A phenylalanine sat at the heart of this site, on a strand beside two helices that supplied leucines and isoleucines, with arginines and glutamates around the edges. The target was an mRNA interferase toxin of the RelE/StbE family, from a type II toxin-antitoxin system of Leptolyngbyaceae, and the binder was a 118-residue nanobody. All structures and outcomes here were predicted by computation, and none was measured.

Target sequence: MAYRVEFKTEALAEIERLSPTNQERVLRKIRWLGDHFEQLTPQALTGNLSGLFKLRIGDYRSLYSFNDETELITIHRIGHRSGIYL

Starting nanobody: EVQLVESGGGLVQAGGSLRLSCAASGSFSFGLDLRWYRQAPGKQRELVASIIFDIFTNYVDSVKGRFTISRDNAENTLYLQMNSLKPEDTAVYYCWDRKGIFSPDSYWGQGTQVTVSS

This is the structural model for those sequences.
């Protein structure tokens, strides 16, 4: 069953600022995440990012949370791997 | 400043269909997260459907499988196709657009009445 996807305002802004090619790549992978989430093992983050999970998208990362009761993924951040964890 | 104008409402029998339209003056202000809300008499306004990046759609449970949100970017128009209408769908339907990415403000249309008779 596909999970619904919502975006925090910061994630919307971060995606909007990407090049069209990178936007398509990021959005396609996020769509894939929602469609396949039941078969995936989420990759948890630690420390000050505890409670969030990461999705790899080439050199980019998406930070997200999820709720299995509502079947909802919430995208918190999108950014280049070199800066997103700071 | 964007103005949003809804149309397509009316009186319809239960089981019927309506297609709502929301035209933006020029273009939508934010446009990446567009929504339909509704407000029945004596009730709070509730989210009905949203579309984000033209790809991600969300619906309140009571309309899933019956309503479809879509948009036409060339015409700056948001749509709500409403099938299998029920009396409980009776409400004023509003189009919604965010003013800007970090603004707490938003734009609302004036609404279009949908009345579903038994």
């Amino acid at each position: 069953m596909a999970y619904r996807v919502e975006f925090k305002t910061e994630a919307l802004a971060e995606i909007e600022r990407l090049s069209p090619t990178n936007q398509e790549r990021v959005l396609r992978k996020i769509r894939w995440l929602g469609d396949h989430f039941e078969q995936l093992t989420p990759q948890a983050l630690t420390g000050n990012l505890s409670g969030l999970f990461k999705l790899r998208i080439g050199d980019y990362r998406s930070l997200y949370s999820f709720n299995d009761e509502t079947e909802l993924i919430t995208i918190h951040r999108i950014g280049h791997r070199s800066g997103i964890y700071l | 400043e964007v103005q949003l104008v809804e149309s397509g409402g009316g009186l319809v029998q239960a089981g019927g269909s309506l297609r709502l339209s929301c035209a933006a003056s020029g273009s939508f202000s934010f446009g990446l997260d567009l929504r339909w809300y509704r407000q029945a008499p004596g009730k709070q306004r509730e989210l009905v459907a949203s579309i984000i990046f033209d790809i991600f759609t969300n619906y309140v449970d009571s309309v899933k499988g019956r309503f479809t949100i879509s948009r036409d970017n060339a015409e700056n128009t948001l749509y709500l196709q409403m099938n299998s209408l029920k009396p409980e769908d009776t409400a004023v339907y509003y189009c919604w657009d965010r003013k800007g990415i970090f603004s707490p403000d938003s734009y609302w249309g004036q609404g279009t009445q949908v009345t579903v008779s038994s």

Numbering runs sequentially along each chain, not by an antibody scheme, and edits always refer to the nanobody. At the start, its CDR2 covered the target's Phe7 and Leu27, while CDR1 and CDR3 lay against the helix running from Thr9 to Glu16. Each mutant was made from, and compared with, the best design so far, called the incumbent.

## Mutant 1

With tryptophan in place of Phe56 and methionine in place of Ile101, the nanobody ranked far worse. Phe56 in CDR2 had lain among the target's Val5, Phe7, Leu27, Ile30 and Arg31, and Ile101 in CDR3 against its Leu12 and Ala13. Tryptophan may have been too bulky, but no reliable pose emerged to show it.

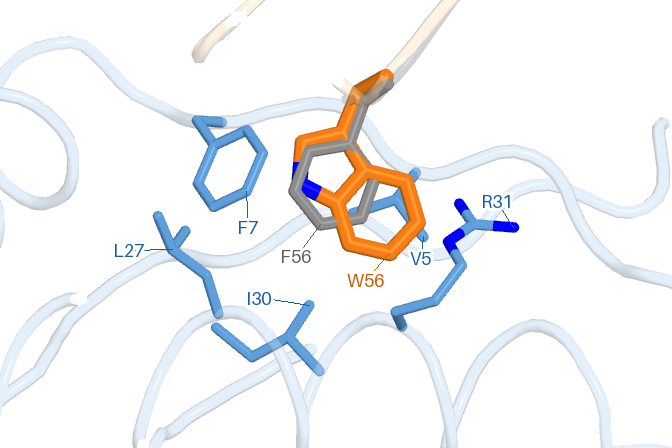
Tryptophan (orange) in place of Phe56 (gray), overlaid on the earlier pose, with the target's Val5, Phe7, Leu27, Ile30 and Arg31 (blue). These views use one predicted model apiece and draw its polar contacts as dashes; only those that persist from model to model count as bonds in the text.

## Mutant 2

Isoleucine in place of Phe30, with valine in place of Phe53, was predicted to bind worse. Phe30 in CDR1 had touched the target's Leu12, and Phe53 in CDR2 had spanned its Phe7, Leu12, Ile15 and Leu27. Shorter side chains plausibly covered less of this surface, though the mutant's placement was uncertain.

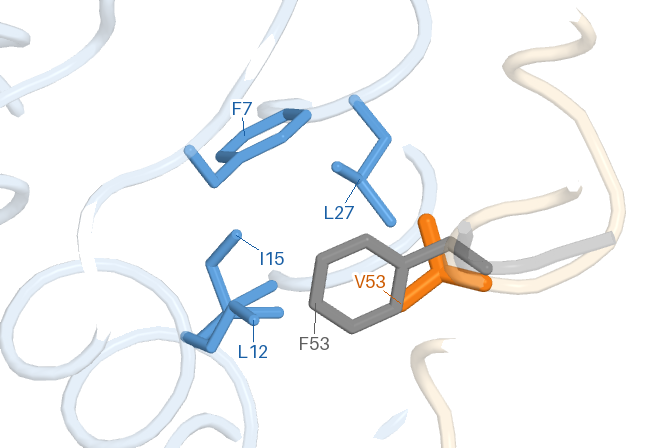
Valine in place of Phe53, with the target's Phe7, Leu12, Ile15 and Leu27.

## Mutant 3

Leucine in place of Phe30 and aspartate in place of Asn58 scored far below the incumbent, without a dependable pose. Asn58 in CDR2 had rested on the target's Arg4 and hydrogen-bonded to its Val5 backbone. Aspartate lacks asparagine's side-chain hydrogen-bond donor, a possible cost that could not be separated from losing the ring at 30.

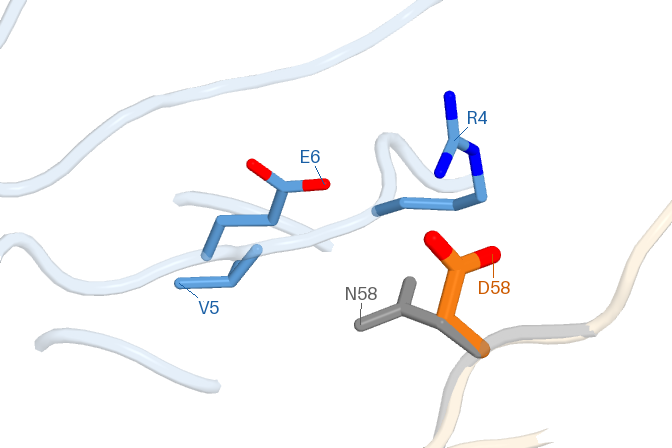
Aspartate in place of Asn58, overlaid on the earlier pose, with the target's Arg4, Val5 and Glu6.

## Mutant 4

Phenylalanine in place of Asp33 and valine in place of Ile101 ranked about level with the incumbent, which was kept. Position 33 in CDR1, previously without a steady contact, reached the target's Leu12 and Glu16, and Val101 added a backbone hydrogen bond to that glutamate. However, the pose shifted and Phe53 left the target's Leu12 and Ile15, so gains and losses may have cancelled.

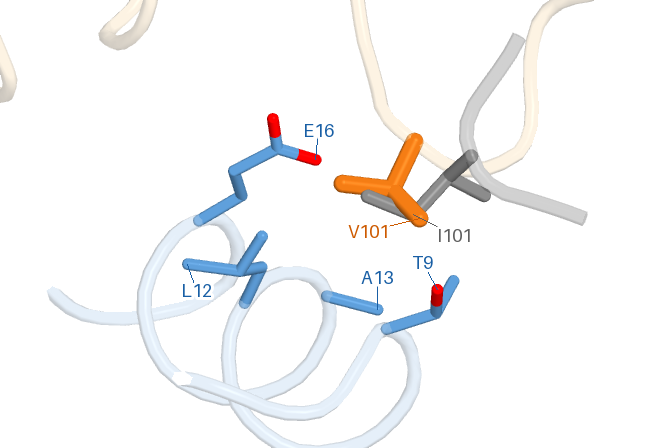
Valine in place of Ile101, with the target's Thr9, Leu12, Ala13 and Glu16.

## Mutant 5

Valine in place of both Ile52 and Phe56 was expected to give a far weaker binder. Both original residues had pressed on the target's Phe7 from CDR2. Shrinking them together may have left that ring poorly covered, but the complex could not be modelled with confidence.

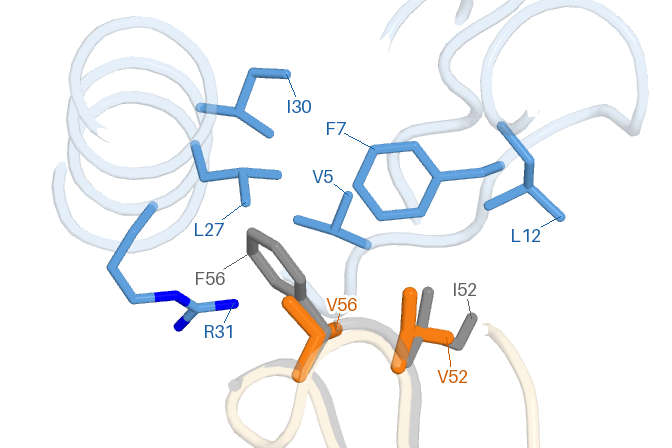
Valines in place of Ile52 and Phe56, overlaid on the earlier pose, with target residues including Val5, Phe7 and Leu27.

## Mutant 6

The mutant with isoleucine in place of Phe56 and tryptophan in place of Asn58 ranked far worse and had no trustworthy pose. It gave up both the ring beside the target's Phe7 and the amide at its Val5, and either loss might have mattered.

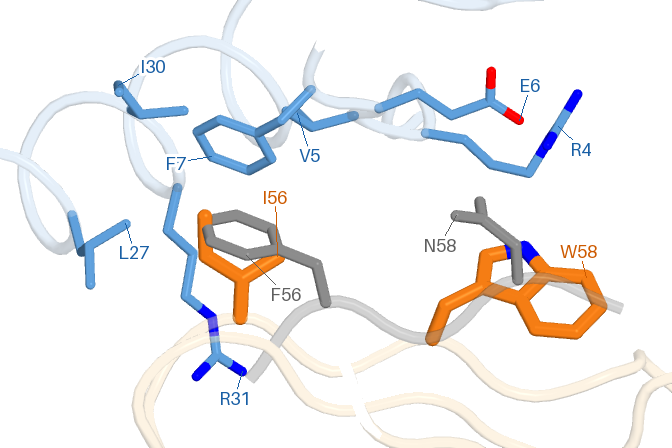
Isoleucine in place of Phe56 and tryptophan in place of Asn58, with target residues including Arg4, Val5 and Phe7.

## Mutant 7

Tyrosine in place of Phe30 and arginine in place of Gly100 scored above the incumbent, and both were carried forward. Tyr30 only grazed the target's Leu12 and Glu16, where phenylalanine had sat against Leu12. Position 100 in CDR3 made no steady contact before or after. The contacts did not explain the gain.

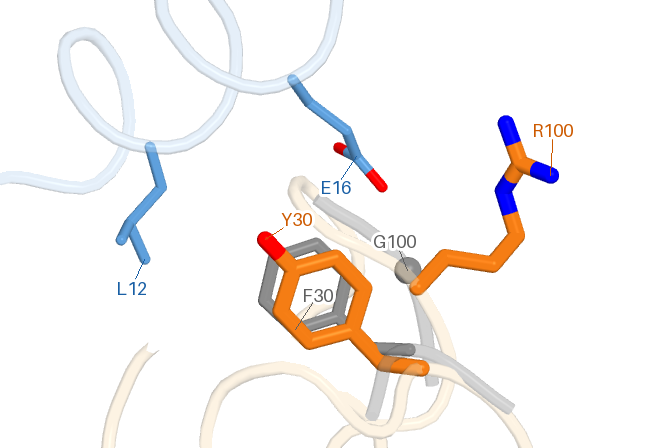
Tyrosine in place of Phe30 and arginine in place of Gly100, with the target's Leu12 and Glu16.

## Mutant 8

With valine in place of Ile52 and tyrosine in place of Phe102, the nanobody was predicted to bind better, and it became the incumbent. Val52 still met the target's Phe7, and Tyr102 in CDR3 still covered its Thr9 and Ala13. Asn58 gained a hydrogen bond to the target's Arg4, perhaps through a small readjustment, but neither edit could be credited alone.

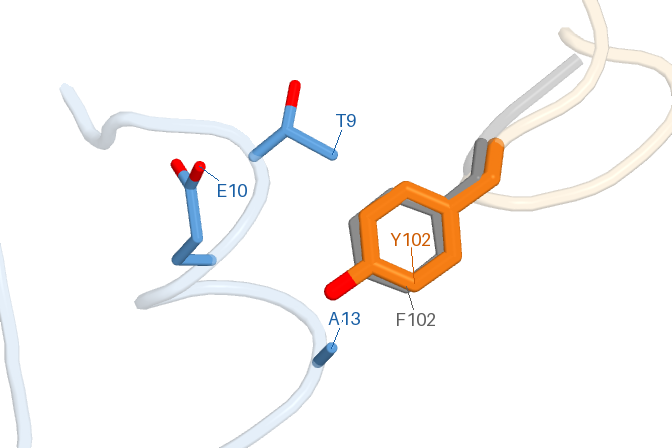
Tyrosine in place of Phe102, with the target's Thr9, Glu10 and Ala13.

## Mutant 9

Isoleucine in place of Phe56, now with valine in place of Asp105, ranked far worse. Asp105 in CDR3 had no steady contact, so suspicion fell on removing the ring from the target's patch around Phe7. With no reliable pose, an effect on CDR3's shape also remained possible.

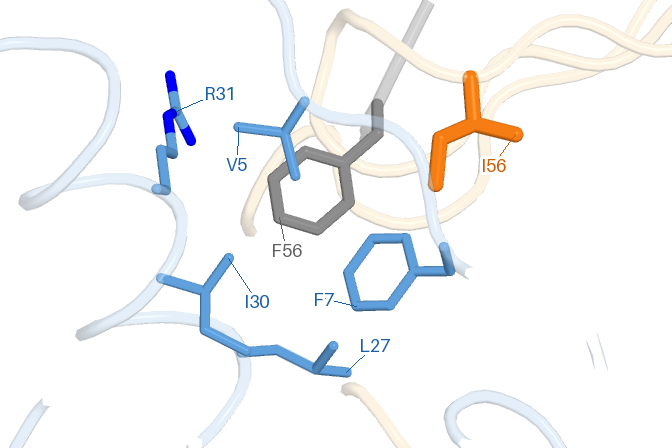
Isoleucine in place of Phe56, with the target's Val5, Phe7, Leu27, Ile30 and Arg31.

## Mutant 10

A weaker binder was expected from tyrosine in place of Phe53 and phenylalanine in place of Asn58. Tyr53 kept the target's Leu12, Ile15 and Leu27 but lost its Phe7. Phe58 leaned on the target's Arg4, without the hydrogen bonds to Arg4 and Val5. New contacts elsewhere, including a hydrogen bond from Tyr30 to the target's Glu16, apparently did not compensate.

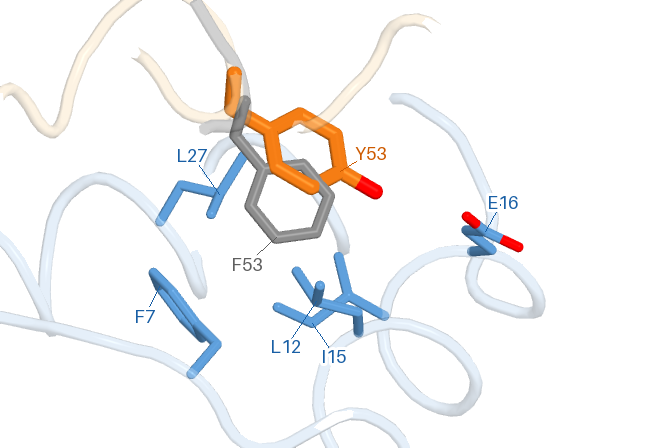
Tyrosine in place of Phe53, with target residues including Phe7, Leu12, Ile15 and Leu27.

## Mutant 11

Tryptophan in place of Tyr30 and leucine in place of Phe56 scored far below the incumbent. Tyr30 had only brushed the target, whereas Phe56 had been deeply engaged around its Phe7. Leucine is hydrophobic but cannot copy a flat ring, which may have mattered here, though the pose was unresolved.

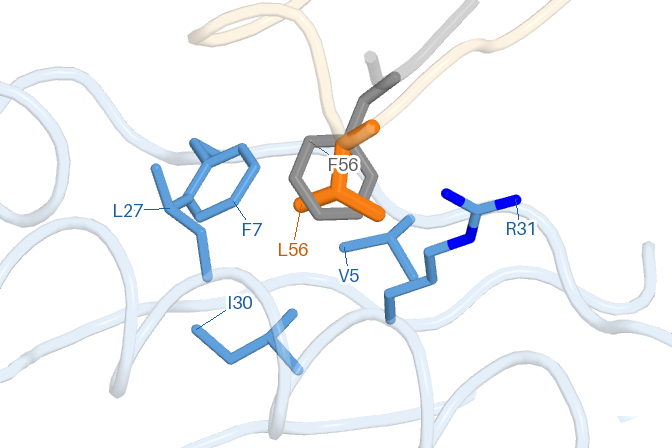
Leucine in place of Phe56, with the target's Val5, Phe7, Leu27, Ile30 and Arg31.

## Mutant 12

Glutamate in place of Leu32, with tyrosine in place of Phe53, was predicted to bind far worse. Leu32 in CDR1 had lain against the target's Glu16, so the edit probably brought two negative charges together. No dependable pose confirmed this, and Tyr53 may have contributed.

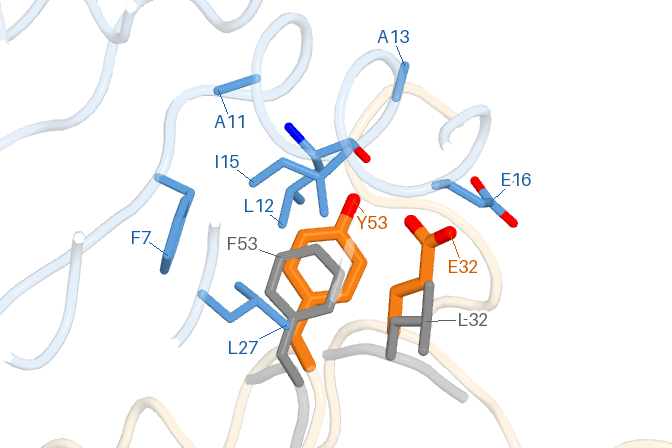
Glutamate in place of Leu32 and tyrosine in place of Phe53, overlaid on the earlier pose, with target residues including Leu12, Glu16 and Leu27.

## Mutant 13

Valine in place of Ile55 and phenylalanine in place of Tyr102 ranked worse. Ile55 in CDR2 had lightly touched the target's Leu27 and Arg31, while Val55 formed a backbone hydrogen bond to that arginine. Phe102 kept the target's Thr9 and Ala13. These contacts offered no clear reason for the decline.

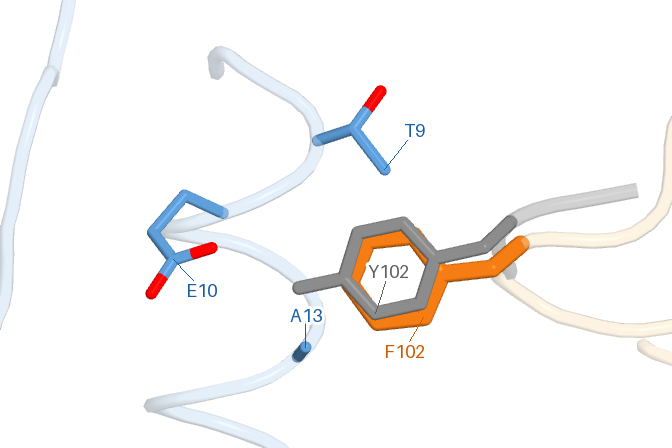
Phenylalanine in place of Tyr102, with the target's Thr9, Glu10 and Ala13.

## Mutant 14

The mutant with tyrosine in place of Ile55 and asparagine in place of Arg98 scored below the incumbent. Tyr55 lay on the target's Arg31 and hydrogen-bonded to it and to Asp35, while position 98 in CDR3 stayed marginal. CDR1 gained contacts too, but Phe53 lost the target's Phe7, Leu12 and Ile15. Gains at the rim seemingly came at the centre's expense.

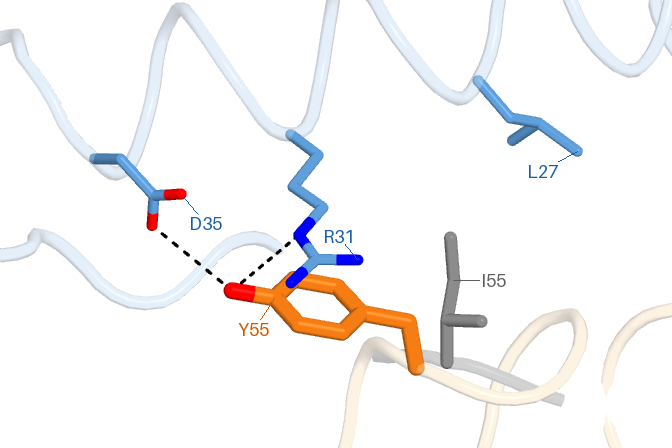
Tyrosine in place of Ile55, with the target's Leu27, Arg31 and Asp35.

## Mutant 15

Lysine in place of Arg98 and asparagine in place of Tyr102 were expected to make a weaker binder. Lys98 lost arginine's faint contact with the target's Thr9 and Leu12. Asn102 only skimmed the target's Thr9 and missed its Ala13, suggesting that a small polar group covered this helix less well than a ring.

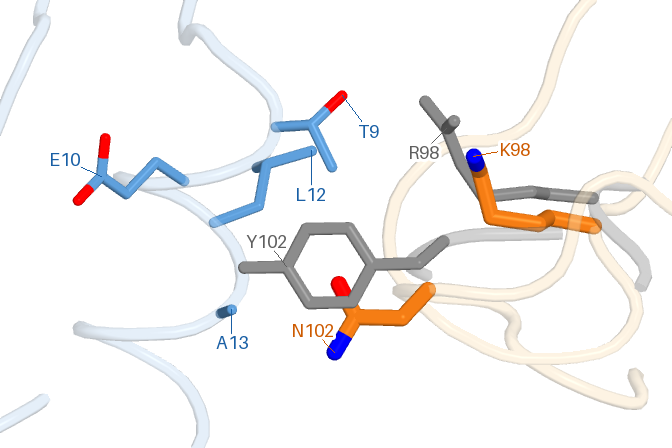
Lysine in place of Arg98 and asparagine in place of Tyr102, with the target's Thr9, Glu10, Leu12 and Ala13.

## Mutant 16

Isoleucine in place of Phe56 and methionine in place of Arg98 ranked far worse, with no settled pose. Arg98 had been peripheral, so the likelier cause was poorer coverage of the target's patch around Phe7 and Leu27, at least with the rest of CDR2 unchanged.

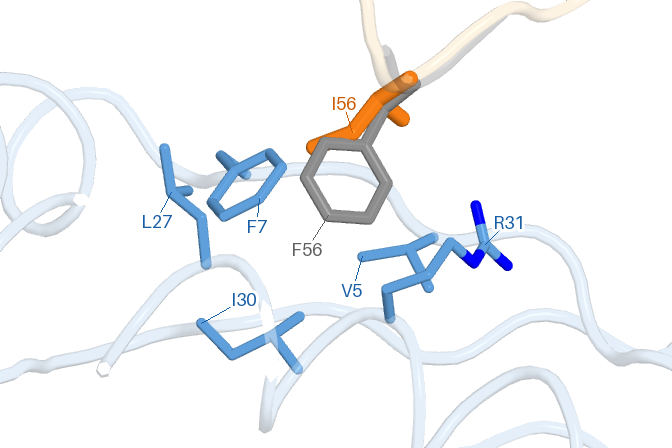
Isoleucine in place of Phe56, overlaid on the earlier pose, with the target's Val5, Phe7, Leu27, Ile30 and Arg31.

## Mutant 17

With isoleucine in place of Val52 and glycine in place of Tyr102, the nanobody was predicted to bind far worse. Ile52 still touched the target's Phe7, but Gly102, having no side chain, let go of its Thr9 and Ala13. Asn58 also lost its hydrogen bond to the target's Arg4. The uncovered helix seemed the likelier cause.

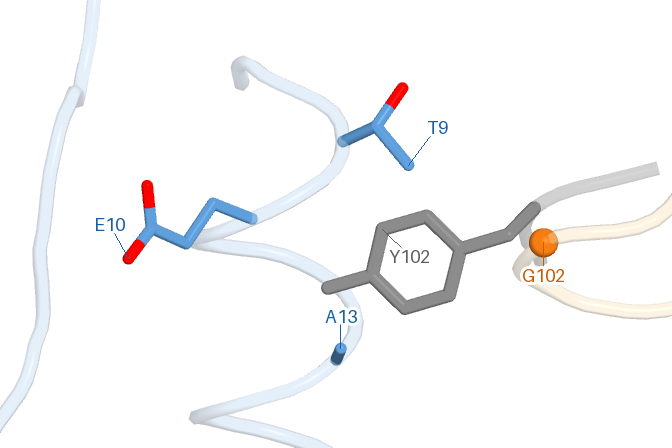
Glycine in place of Tyr102, with the target's Thr9, Glu10 and Ala13.

## Mutant 18

Alanine in place of Asn58 and phenylalanine in place of Tyr102 scored far below the incumbent. Phe102 retained its contacts, but Ala58 lost the hydrogen bonds to the target's Arg4 and Val5 and scarcely reached the arginine. This suggested that the amide had helped anchor CDR2 to the strand.

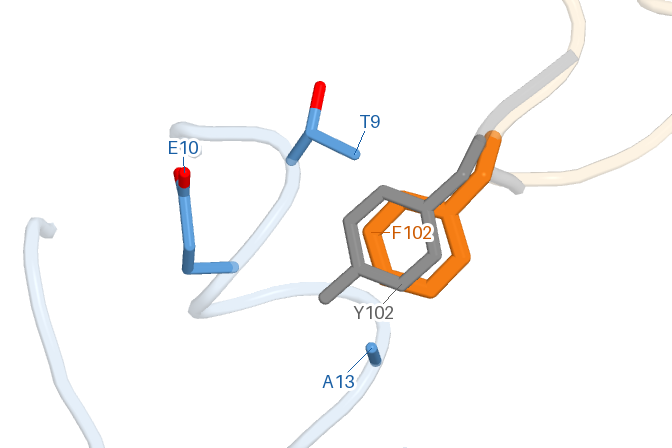
Phenylalanine in place of Tyr102, with the target's Thr9, Glu10 and Ala13.

## Mutant 19

Arginine in place of Phe53 and isoleucine in place of Phe56 ranked far better, and both were kept. Arg53 left the target's Phe7, Leu12 and Ile15 but stayed on its Leu27, forming a salt bridge with Glu24 and hydrogen bonds to Gln23 and the Pro20 backbone. Arginine suits such a boundary, with a greasy stem and a charged tip.

Ile56 held the target's Val5, Phe7, Ile30 and Arg31 but not Leu27, which the nanobody's Val52 now reached. Leu32 gained the target's Ile15 and Tyr30 settled on its Glu16, while Asn58 lost its bond to Arg4. Ile56 had appeared in three mutants that ranked far worse, so Arg53 probably drove the gain or allowed isoleucine to fit, though it was never tried alone.

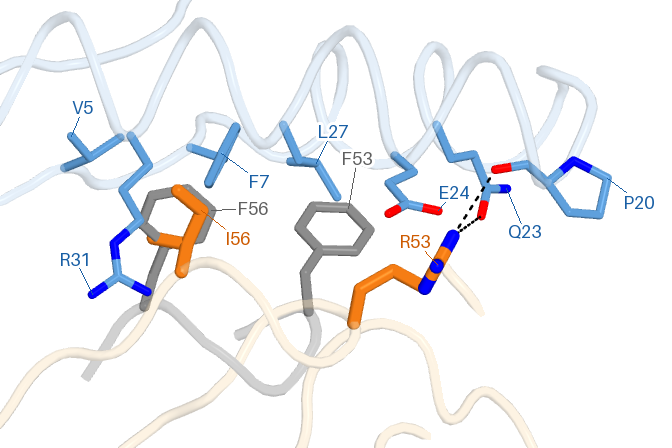
Arginine in place of Phe53 and isoleucine in place of Phe56, with target residues including Phe7, Pro20, Gln23, Glu24 and Leu27.

## The final design and its target

Mutant 19 was the best overall. It carried Tyr30, Val52, Arg53, Ile56, Arg100 and Tyr102, ranked far better than the start, and had a confidently predicted interface.

Final nanobody: EVQLVESGGGLVQAGGSLRLSCAASGSFSYGLDLRWYRQAPGKQRELVASIVRDIITNYVDSVKGRFTISRDNAENTLYLQMNSLKPEDTAVYYCWDRKRIYSPDSYWGQGTQVTVSS

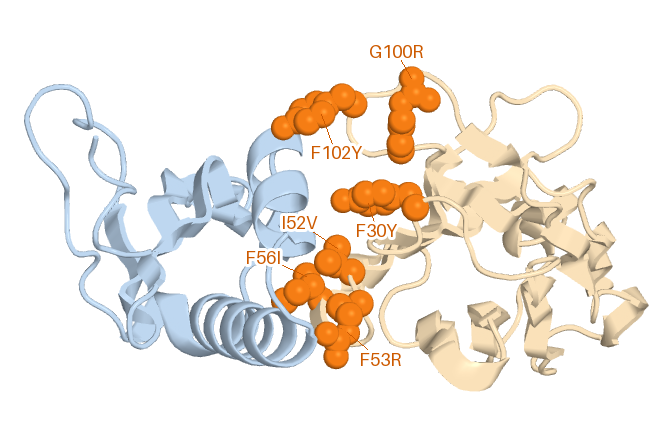
The final complex, with the target pale blue, the nanobody pale orange and side chains that differ from the start as orange spheres.

The predictions favored hydrophobic side chains at nanobody positions 52, 55 and 56, over the target's patch around Phe7, Leu27 and Ile30. Position 56 did well as phenylalanine beside Phe53, and as isoleucine only beside Arg53, which reached the target's Pro20, Gln23 and Glu24. They also favored asparagine at 58 against the target's Val5 backbone and, along the Thr9 to Glu16 helix, hydrophobic residues at 32 and 101 with rings at 30 and 102, preferably tyrosines.

Because the edits came in pairs, the warnings are inferences. The predictions disfavored replacing Asn58, stripping the ring from 102, placing an acid at 32 near the target's Glu16, and changing Phe56 without support from its neighbours. Extra contacts at the rim brought no predicted benefit when the hydrophobic centre lost its cover.